# A nanobody against a PepSY domain-containing protein

The target is a PepSY domain-containing protein from Bacillaceae, possibly just one domain of it. The site combines nonpolar side chains on strands with neighboring loops that offer acidic, polar and aromatic groups.

Target sequence: MQIGTRIIYNPYTGYVLNNSLYQMEGALRDDLRPDKIEFIDLPYGYNENHFDTAIEYHVDVETKTIVVDAYIDPETGEIVYNNTAKP

Starting nanobody, 118 residues: QVQLQESGGGLVQAGGSLRLSCAASGYIFSKFVMGWYRQAPGKEREFVAAIDPGGGTDYADSVKGRFTISRDNAKNTVYLQMNSLKPEDTAVYYCAARSPLSSRYKYWGQGTQVTVSS

This is the structural model for those sequences.
Amino acid sequence: MQIGTRIIYNPYTGYVLNNSLYQMEGALRDDLRPDKIEFIDLPYGYNENHFDTAIEYHVDVETKTIVVDAYIDPETGEIVYNNTAKP
Amino acid sequence: QVQLQESGGGLVQAGGSLRLSCAASGYIFSKFVMGWYRQAPGKEREFVAAIDPGGGTDYADSVKGRFTISRDNAKNTVYLQMNSLKPEDTAVYYCAARSPLSSRYKYWGQGTQVTVSS
């Protein structure tokens, strides 16, 4: 059976919660446990806009779409950021 | 460069144990789902286990209760503890990594041989 990815996110901020659902140490930030959650289901095999090498991403809360903020360049192996102001 | 480096394979008697290791690049380790696949001669590669960046795990039915995937954040290393080994577990074991956004494992190690004798 092939099961796609469910992306769970804060519907107020677009912050992706998938890696924040487990036990952790540190201060609990407000955006990590909102009073509502939403999700986007990606089908198995879905691969758009560098999804297979994505390392940073969020949800655009107005369009309800996943935005890749950084990915690994498949040719160079270096991280590419979508914000050129980053160091 | 992206690096995945397996170790820990070898020959073991049935009923025995081995622990495989996969050292990964730090950003791969912290952001990607890490997994183990295996391939026996003449067979297709099959899923064994996976661990996501938050520590969630998944296992093939054939290894549940016998194999445990875990991670060591200080060493950027994922482990596969294999207990109660059977001759049917004989295969080349591959470490692999994928973005959580994709079902396709983009990065693969070279593999380590595990041989279980009866």
């Amino acid at each position: 059976m092939q099961i796609g990815t469910r992306i769970i996110y804060n519907p107020y901020t677009g912050y992706v919660l998938n890696n924040s659902l487990y036990q952790m140490e540190g201060a609990l930030r407000d955006d990590l446990r909102p009073d509502k959650i939403e999700f986007i289901d990606l089908p198995y095999g879905y691969n758009e806009n560098h999804f297979d090498t994505a390392i940073e991403y969020h949800v655009d809360v107005e369009t309800k779409t996943i935005v890749v903020d950084a990915y690994i360049d498949p040719e160079t192996g270096e991280i590419v950021y979508n914000n050129t102001a980053k160091p | 460069q992206v690096q995945l480096q397996e170790s820990g394979g070898g020959l073991v008697q049935a009923g025995g144990s081995l622990r495989l290791s996969c050292a990964a690049s730090g950003y791969i380790f912290s952001k990607f789902v890490m997994g183990w696949y295996r391939q026996a001669p003449g067979k297709e590669r099959e899923f064994v286990a996976a661990i996501d960046p938050g520590g969630g795990t998944d296992y093939a039915d054939s290894v549940k209760g016998r194999f445990t995937i875990s991670r060591d954040n200080a060493k950027n290393t994922v482990y596969l503890q294999m207990n109660s080994l059977k001759p049917e577990d004989t295969a080349v074991y591959y470490c692999a990594a994928r973005s959580p956004l994709s079902s396709r494992y983009k990065y693969w190690g070279q593999g380590t041989q595990v041989t279980v004798s009866s």

Each effect comes from a computational prediction of the interface, so structures and outcomes alike are computed, not measured. Numbering is sequential along each chain, without antibody conventions. Each trial alters the baseline, the best design so far.

## CDR3 and the target loop around Asp52

What does Ser102Gly do in the binder's CDR3?

Result: The calculation disfavors it. Ser102 rests against target Asp52, whereas the glycine variant has no reliable pose. Glycine removes a side chain and frees the backbone, but the contacts do not reveal whether either matters.

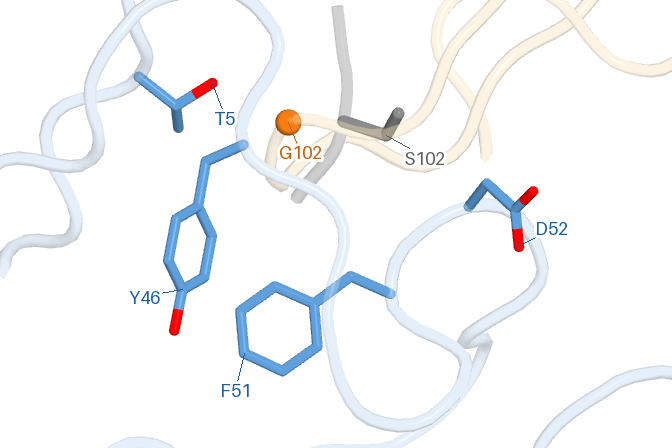
Ser102Gly laid onto the baseline pose, with the old side chain gray, the new residue orange, and target Thr5, Tyr46, Phe51 and Asp52 blue. The close-ups each come from a single predicted structure, whose polar contacts are dashed; some don't hold up in repeat predictions, and the text doesn't count them.

How does Ser99Asn, in the same loop, fare?

Result: Computed binding goes up, and this becomes the baseline. Ser99 hydrogen-bonds to the backbone of target Ala54; the longer asparagine bonds to that of Phe51 instead, perhaps seating the loop better. Binder Leu101, Arg104 and Tyr107 gain packing on target Thr5, Asp52 and Thr53, respectively, while the binder's own Asp52 loses a hydrogen bond to target Tyr22.

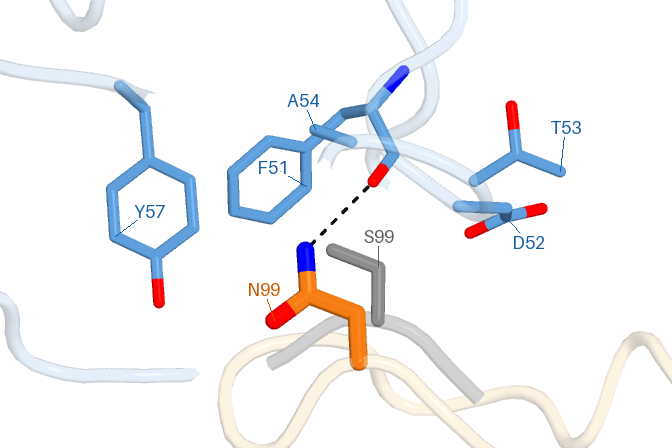
Ser99Asn with target Phe51, Asp52, Thr53, Ala54 and Tyr57.

What happens with Ile28Leu in CDR1 together with Asn99Leu?

Result: The predicted effect is strongly negative. Ile28 packs on target Ile72 and Asn99 bonds to the target backbone, but the variant cannot be placed with confidence. Leucine's side chain cannot make that hydrogen bond, though either substitution could be responsible.

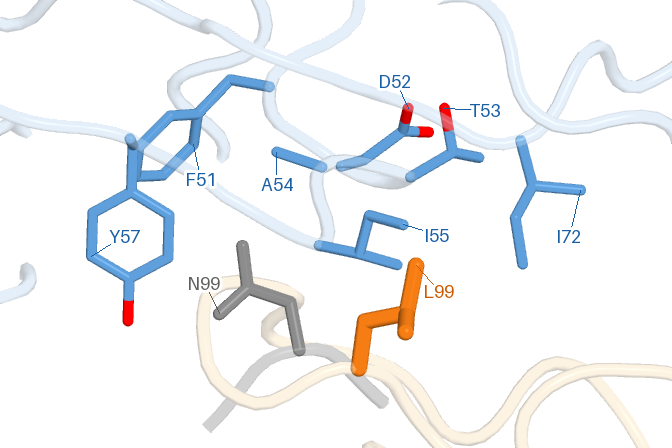
Asn99Leu with target Phe51, Asp52, Thr53, Ala54, Ile55, Tyr57 and Ile72.

And Asn99Trp on its own?

Result: It is predicted to diminish binding greatly. The bond to target Phe51 gives way to an uncertain pose. A small polar group probably suits this stretch of backbone better than a bulky ring.

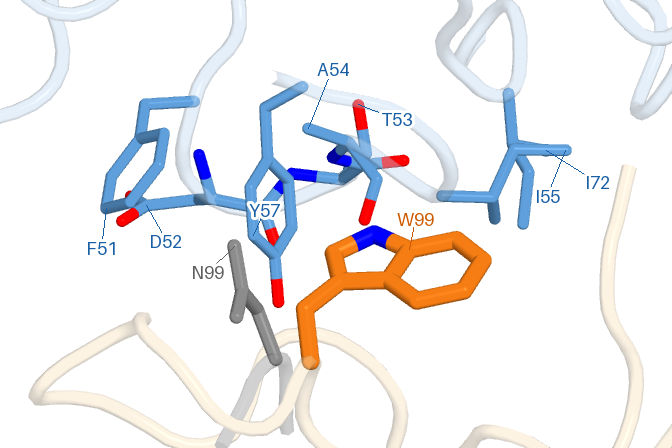
Asn99Trp laid onto the baseline pose, with target Phe51, Asp52, Thr53, Ala54, Ile55, Tyr57 and Ile72.

What does Ser102Tyr bring?

Result: Computed binding is essentially unchanged, so serine stays. In this baseline Ser102 hydrogen-bonds to target Asp52; tyrosine instead lies across Gly45, Tyr46, Asn47 and Asp52. Losses elsewhere may offset the broader contact: binder Tyr27 and Ser103 give up bonds to the backbone of target Gly77 and Gly45, and Arg104 stops packing on target Asp52.

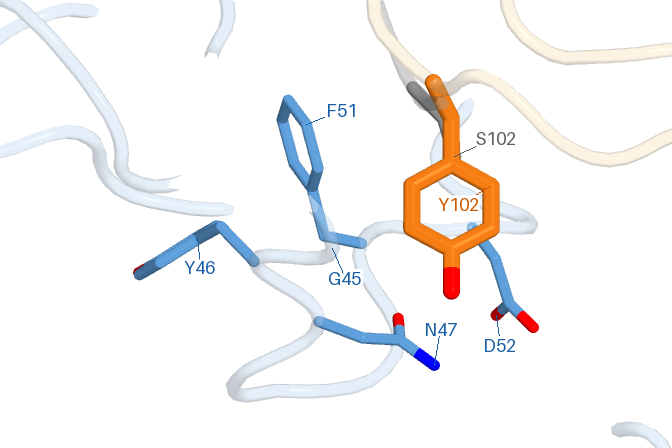
Ser102Tyr with target Gly45, Tyr46, Asn47, Phe51 and Asp52.

## Side chains of CDR1 and CDR3

What follows from Phe32Leu in CDR1?

Result: Computed binding goes down sharply. Phe32 packs on target Thr53 and Ile55, and with leucine no dependable pose emerges. Both are hydrophobic, so the ring's size and flat shape probably matter.

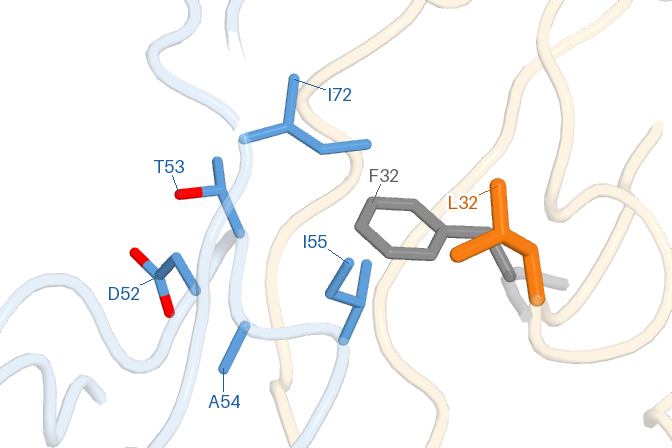
Phe32Leu with target Asp52, Thr53, Ala54, Ile55 and Ile72.

Back in CDR3, how is Ser102Asp judged?

Result: The predicted effect is negative. Serine's hydrogen bond partner is target Asp52, so the substitution would bring two negative charges together. That repulsion may explain why the pose becomes uncertain.

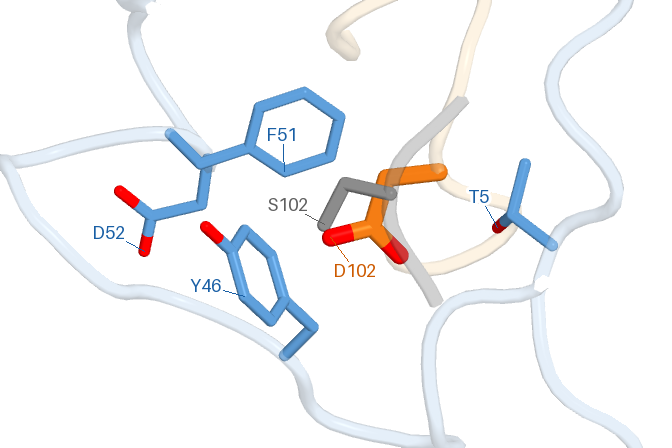
Ser102Asp with target Thr5, Tyr46, Phe51 and Asp52.

What about Tyr27Arg in CDR1 paired with Ser102Arg?

Result: The calculation strongly disfavors the pair. Tyr27 packs on target Ile72 and Ile79 and bonds to the Gly77 backbone, while Ser102 bonds to Asp52. With two arginines there is no trustworthy pose. A charge may suit the isoleucines poorly, but the two effects cannot be separated.

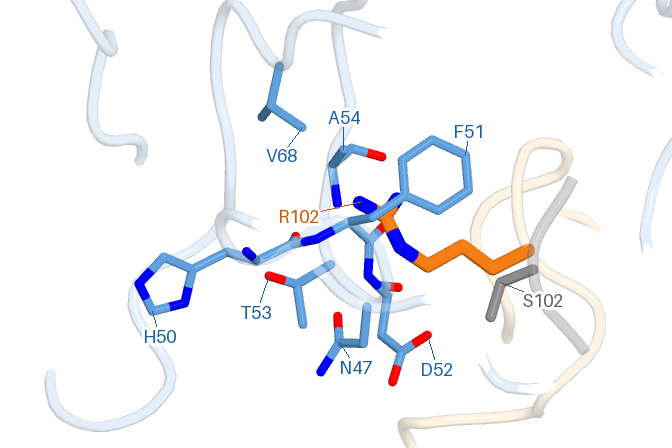
Ser102Arg laid onto the baseline pose, with target Asn47, His50, Phe51, Asp52, Thr53, Ala54 and Val68.

Where do Pro100Glu and Tyr107Met, both in CDR3, lead?

Result: Together they are predicted to diminish binding substantially. Pro100 touches target Asn19 and Tyr107 touches Thr53; the variant's placement is unresolved. Losing proline's rigidity, adding a charge or removing the aromatic ring could each contribute.

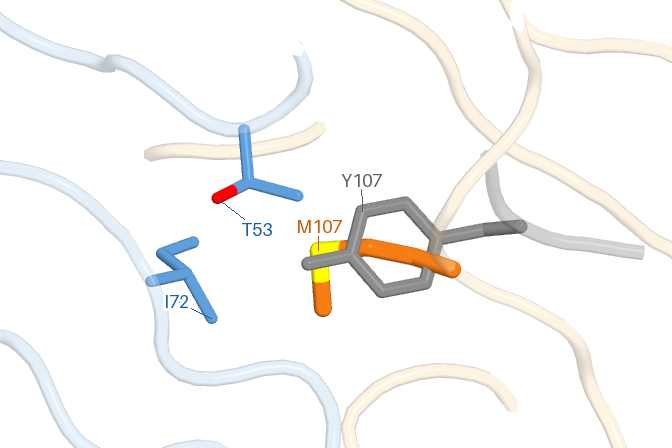
Tyr107Met with target Thr53 and Ile72.

What is the effect of Ser102Val?

Result: The calculation favors it, and valine joins Asn99 in the baseline. The hydrogen bond to target Asp52 is replaced by packing on Phe51 and Asp52, and binder Asn99 now packs on that aspartate too. These nonpolar contacts apparently outweigh what is lost, including binder Ser103's contacts with target Tyr44 and Gly45 and Arg104's packing on target Asp52.

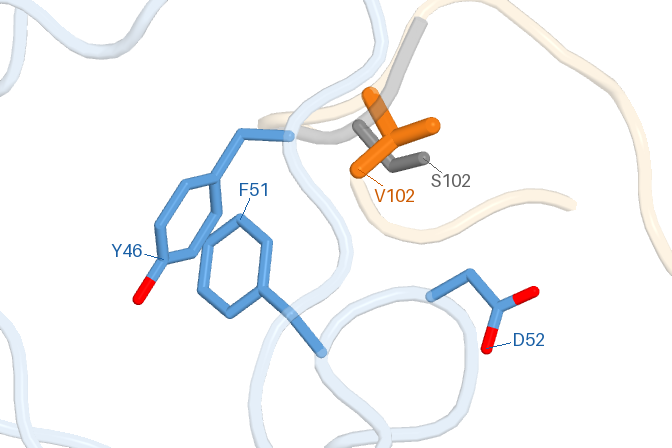
Ser102Val with target Tyr46, Phe51 and Asp52.

## CDR1 and the target's isoleucines

How do Phe32Tyr and Tyr107Leu fare together?

Result: The predicted effect is about neutral, and neither is kept. Tyr32 preserves the ring's packing on target Thr53 and Ile55, adds Ala54, and hydrogen-bonds to the backbone of Thr53 and Ala54. Leu107 keeps tyrosine's current contact with target Ile72 and adds Pro74. Binder Lys31 gains a bond to the backbone of target Ile55, but Tyr27 loses its bond to target Gly77 and Asn99 its packing on target Asp52. Gains and losses may cancel.

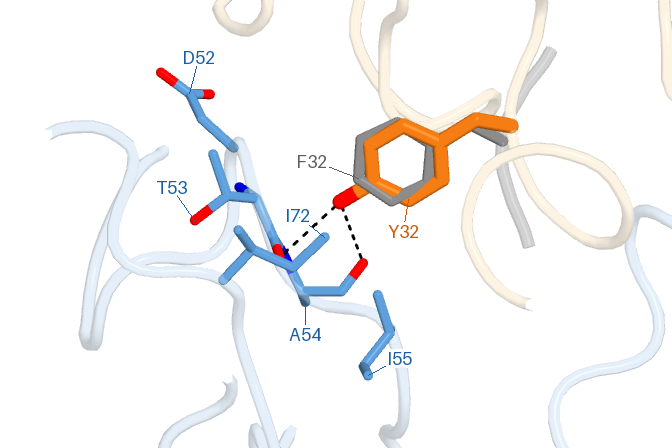
Phe32Tyr with target Asp52, Thr53, Ala54, Ile55 and Ile72.

What does Tyr27Phe do?

Result: Computed binding falls steeply. Tyr27 packs on target Ile72 and Ile79 and bonds to the Gly77 backbone; without its hydroxyl, the pose is unreliable. The polar tip may matter, yet other variants lose the Gly77 bond at no net cost, so that bond alone does not explain the drop.

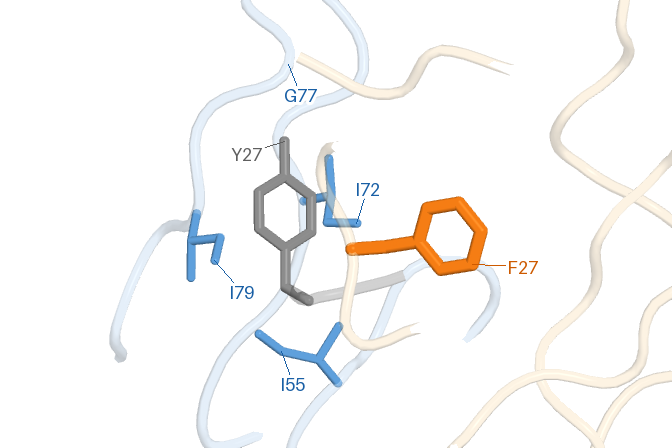
Tyr27Phe with target Ile55, Ile72, Gly77 and Ile79.

Over in CDR3, what comes of Leu101Arg?

Result: It is heavily disfavored by the calculation. Leu101 nestles among target Thr5, Ile7, Asn18, Phe51 and Tyr57, and its backbone hydrogen-bonds to Thr5. The arginine variant finds no convincing pose, plausibly because a long, charged side chain fits this largely nonpolar pocket badly.

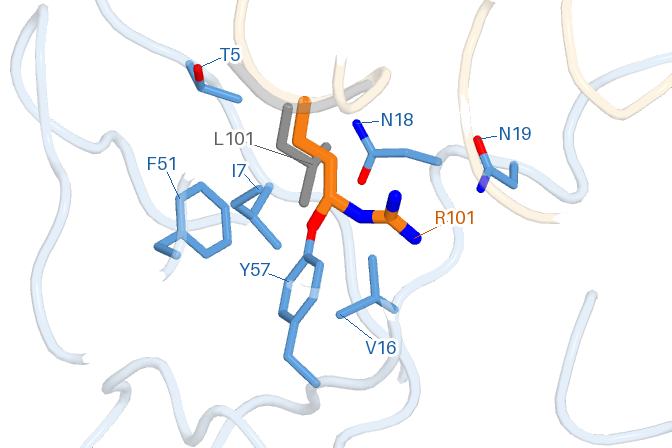
Leu101Arg with target Thr5, Ile7, Val16, Asn18, Asn19, Phe51 and Tyr57.

How does Lys31Ile in CDR1 compare?

Result: It is predicted to diminish binding. Both residues pack on target Ile55, but only lysine forms a salt bridge with Glu56, which suggests the charge is useful. Binder Phe32 and Tyr107 also lose contact with target Ile55 and Ile72, respectively.

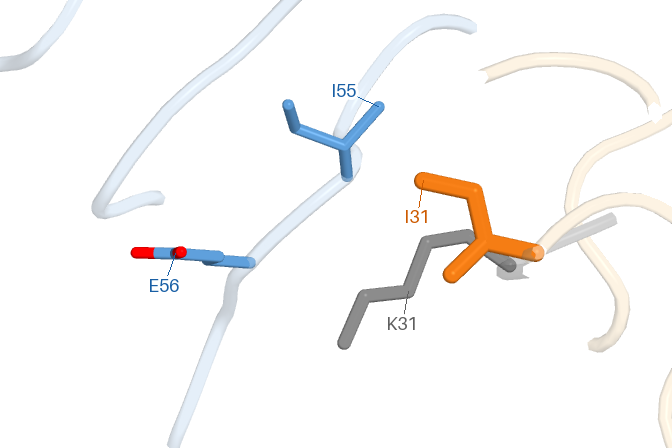
Lys31Ile with target Ile55 and Glu56.

What happens with Tyr27Thr?

Result: Computed binding goes down. The shorter threonine still touches target Ile72 but loses Ile79 and the Gly77 bond. Binder Phe32 gains contact with target Ile72 as Tyr107 loses it. Since phenylalanine is also disfavored, tyrosine's reach and hydroxyl may work together, though the contacts do not explain why threonine costs less.

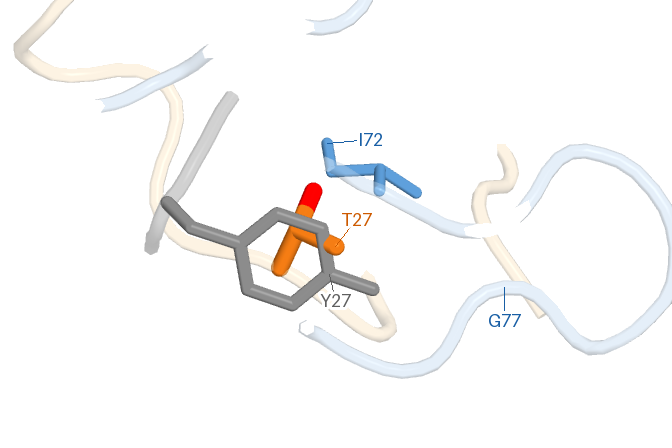
Tyr27Thr with target Ile72 and Gly77, the baseline binder laid onto the variant's pose.

## CDR3 around the target's Phe51

What does Leu101Met do?

Result: The predicted effect is large and negative. Leucine's contacts in the pocket around target Ile7, Phe51 and Tyr57 give way to an ill-defined pose. Methionine is hydrophobic too, so leucine's compact, branched shape seems to count.

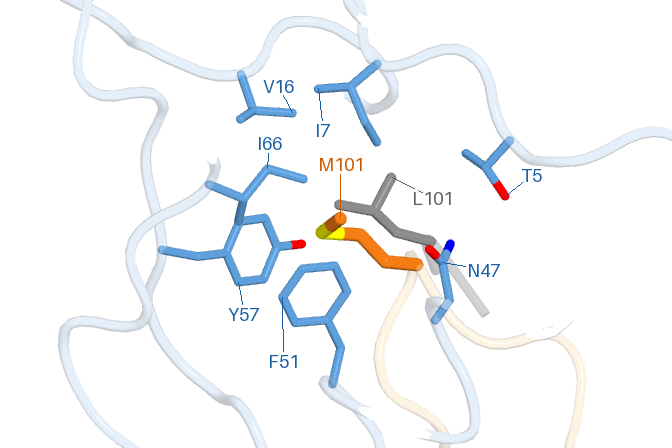
Leu101Met with target Thr5, Ile7, Val16, Asn47, Phe51, Tyr57 and Ile66.

And Val102Gly together with Lys106Arg, also in CDR3?

Result: The pair is predicted to boost binding greatly and becomes the baseline. Where valine packs on target Phe51 and Asp52, glycine only grazes them and Thr5. Arg106 keeps lysine's salt bridge and packing with target Asp52, and trades Thr53 for Asn47. Binder Tyr27 leaves target Ile72, Gly77 and Ile79. Framework Val2 picks up Ile79 and a backbone bond to Gly77, and binder Phe32 adds target Ala54.

Arginine's broad charged group and glycine's flexibility may let the binder settle differently, but neither can be credited alone. Glycine at 102 is disfavored in the starting design, so its effect appears to depend on context.

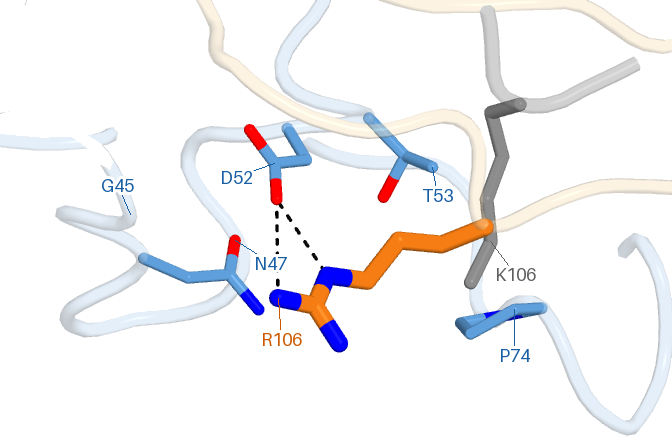
Lys106Arg with target Gly45, Asn47, Asp52, Thr53 and Pro74.

## The whole interface

The best design carries Ser99Asn, Ser102Gly and Lys106Arg. It has a confident pose, and its computed binding is far above that of the start.

Final sequence: QVQLQESGGGLVQAGGSLRLSCAASGYIFSKFVMGWYRQAPGKEREFVAAIDPGGGTDYADSVKGRFTISRDNAKNTVYLQMNSLKPEDTAVYYCAARNPLGSRYRYWGQGTQVTVSS

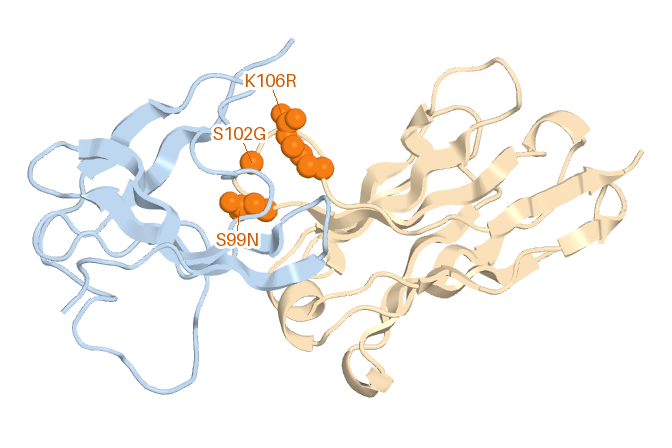
The final complex, with the target pale blue, the binder pale orange and the side chains that differ from the start as orange spheres.

In CDR3, the predictions favor leucine at 101, filling the pocket around target Ile7, Phe51 and Tyr57, and a small polar asparagine at 99, bonding to the target backbone. Target Asp52 is a hub: it takes a salt bridge from binder Arg106 and hydrogen bonds from the backbone of binder Ser103 and Arg104. Position 102 accepts several uncharged residues depending on context, with glycine alongside Arg106 the best combination tried.

In CDR1, they favor an aromatic ring at 32 over target Thr53 and Ile55, a positive charge at 31 facing target Glu56, and tyrosine at 27, which ends up packing on target Ile55 and bonding to Glu56. Binder Val2, Ile28 and Tyr107 provide nonpolar cover for target Ile72.

The predictions argue against bulk at 99, an acid at 102 and removing the charge at 31. They also warn against seemingly mild swaps: methionine at 101, leucine at 32 and phenylalanine at 27.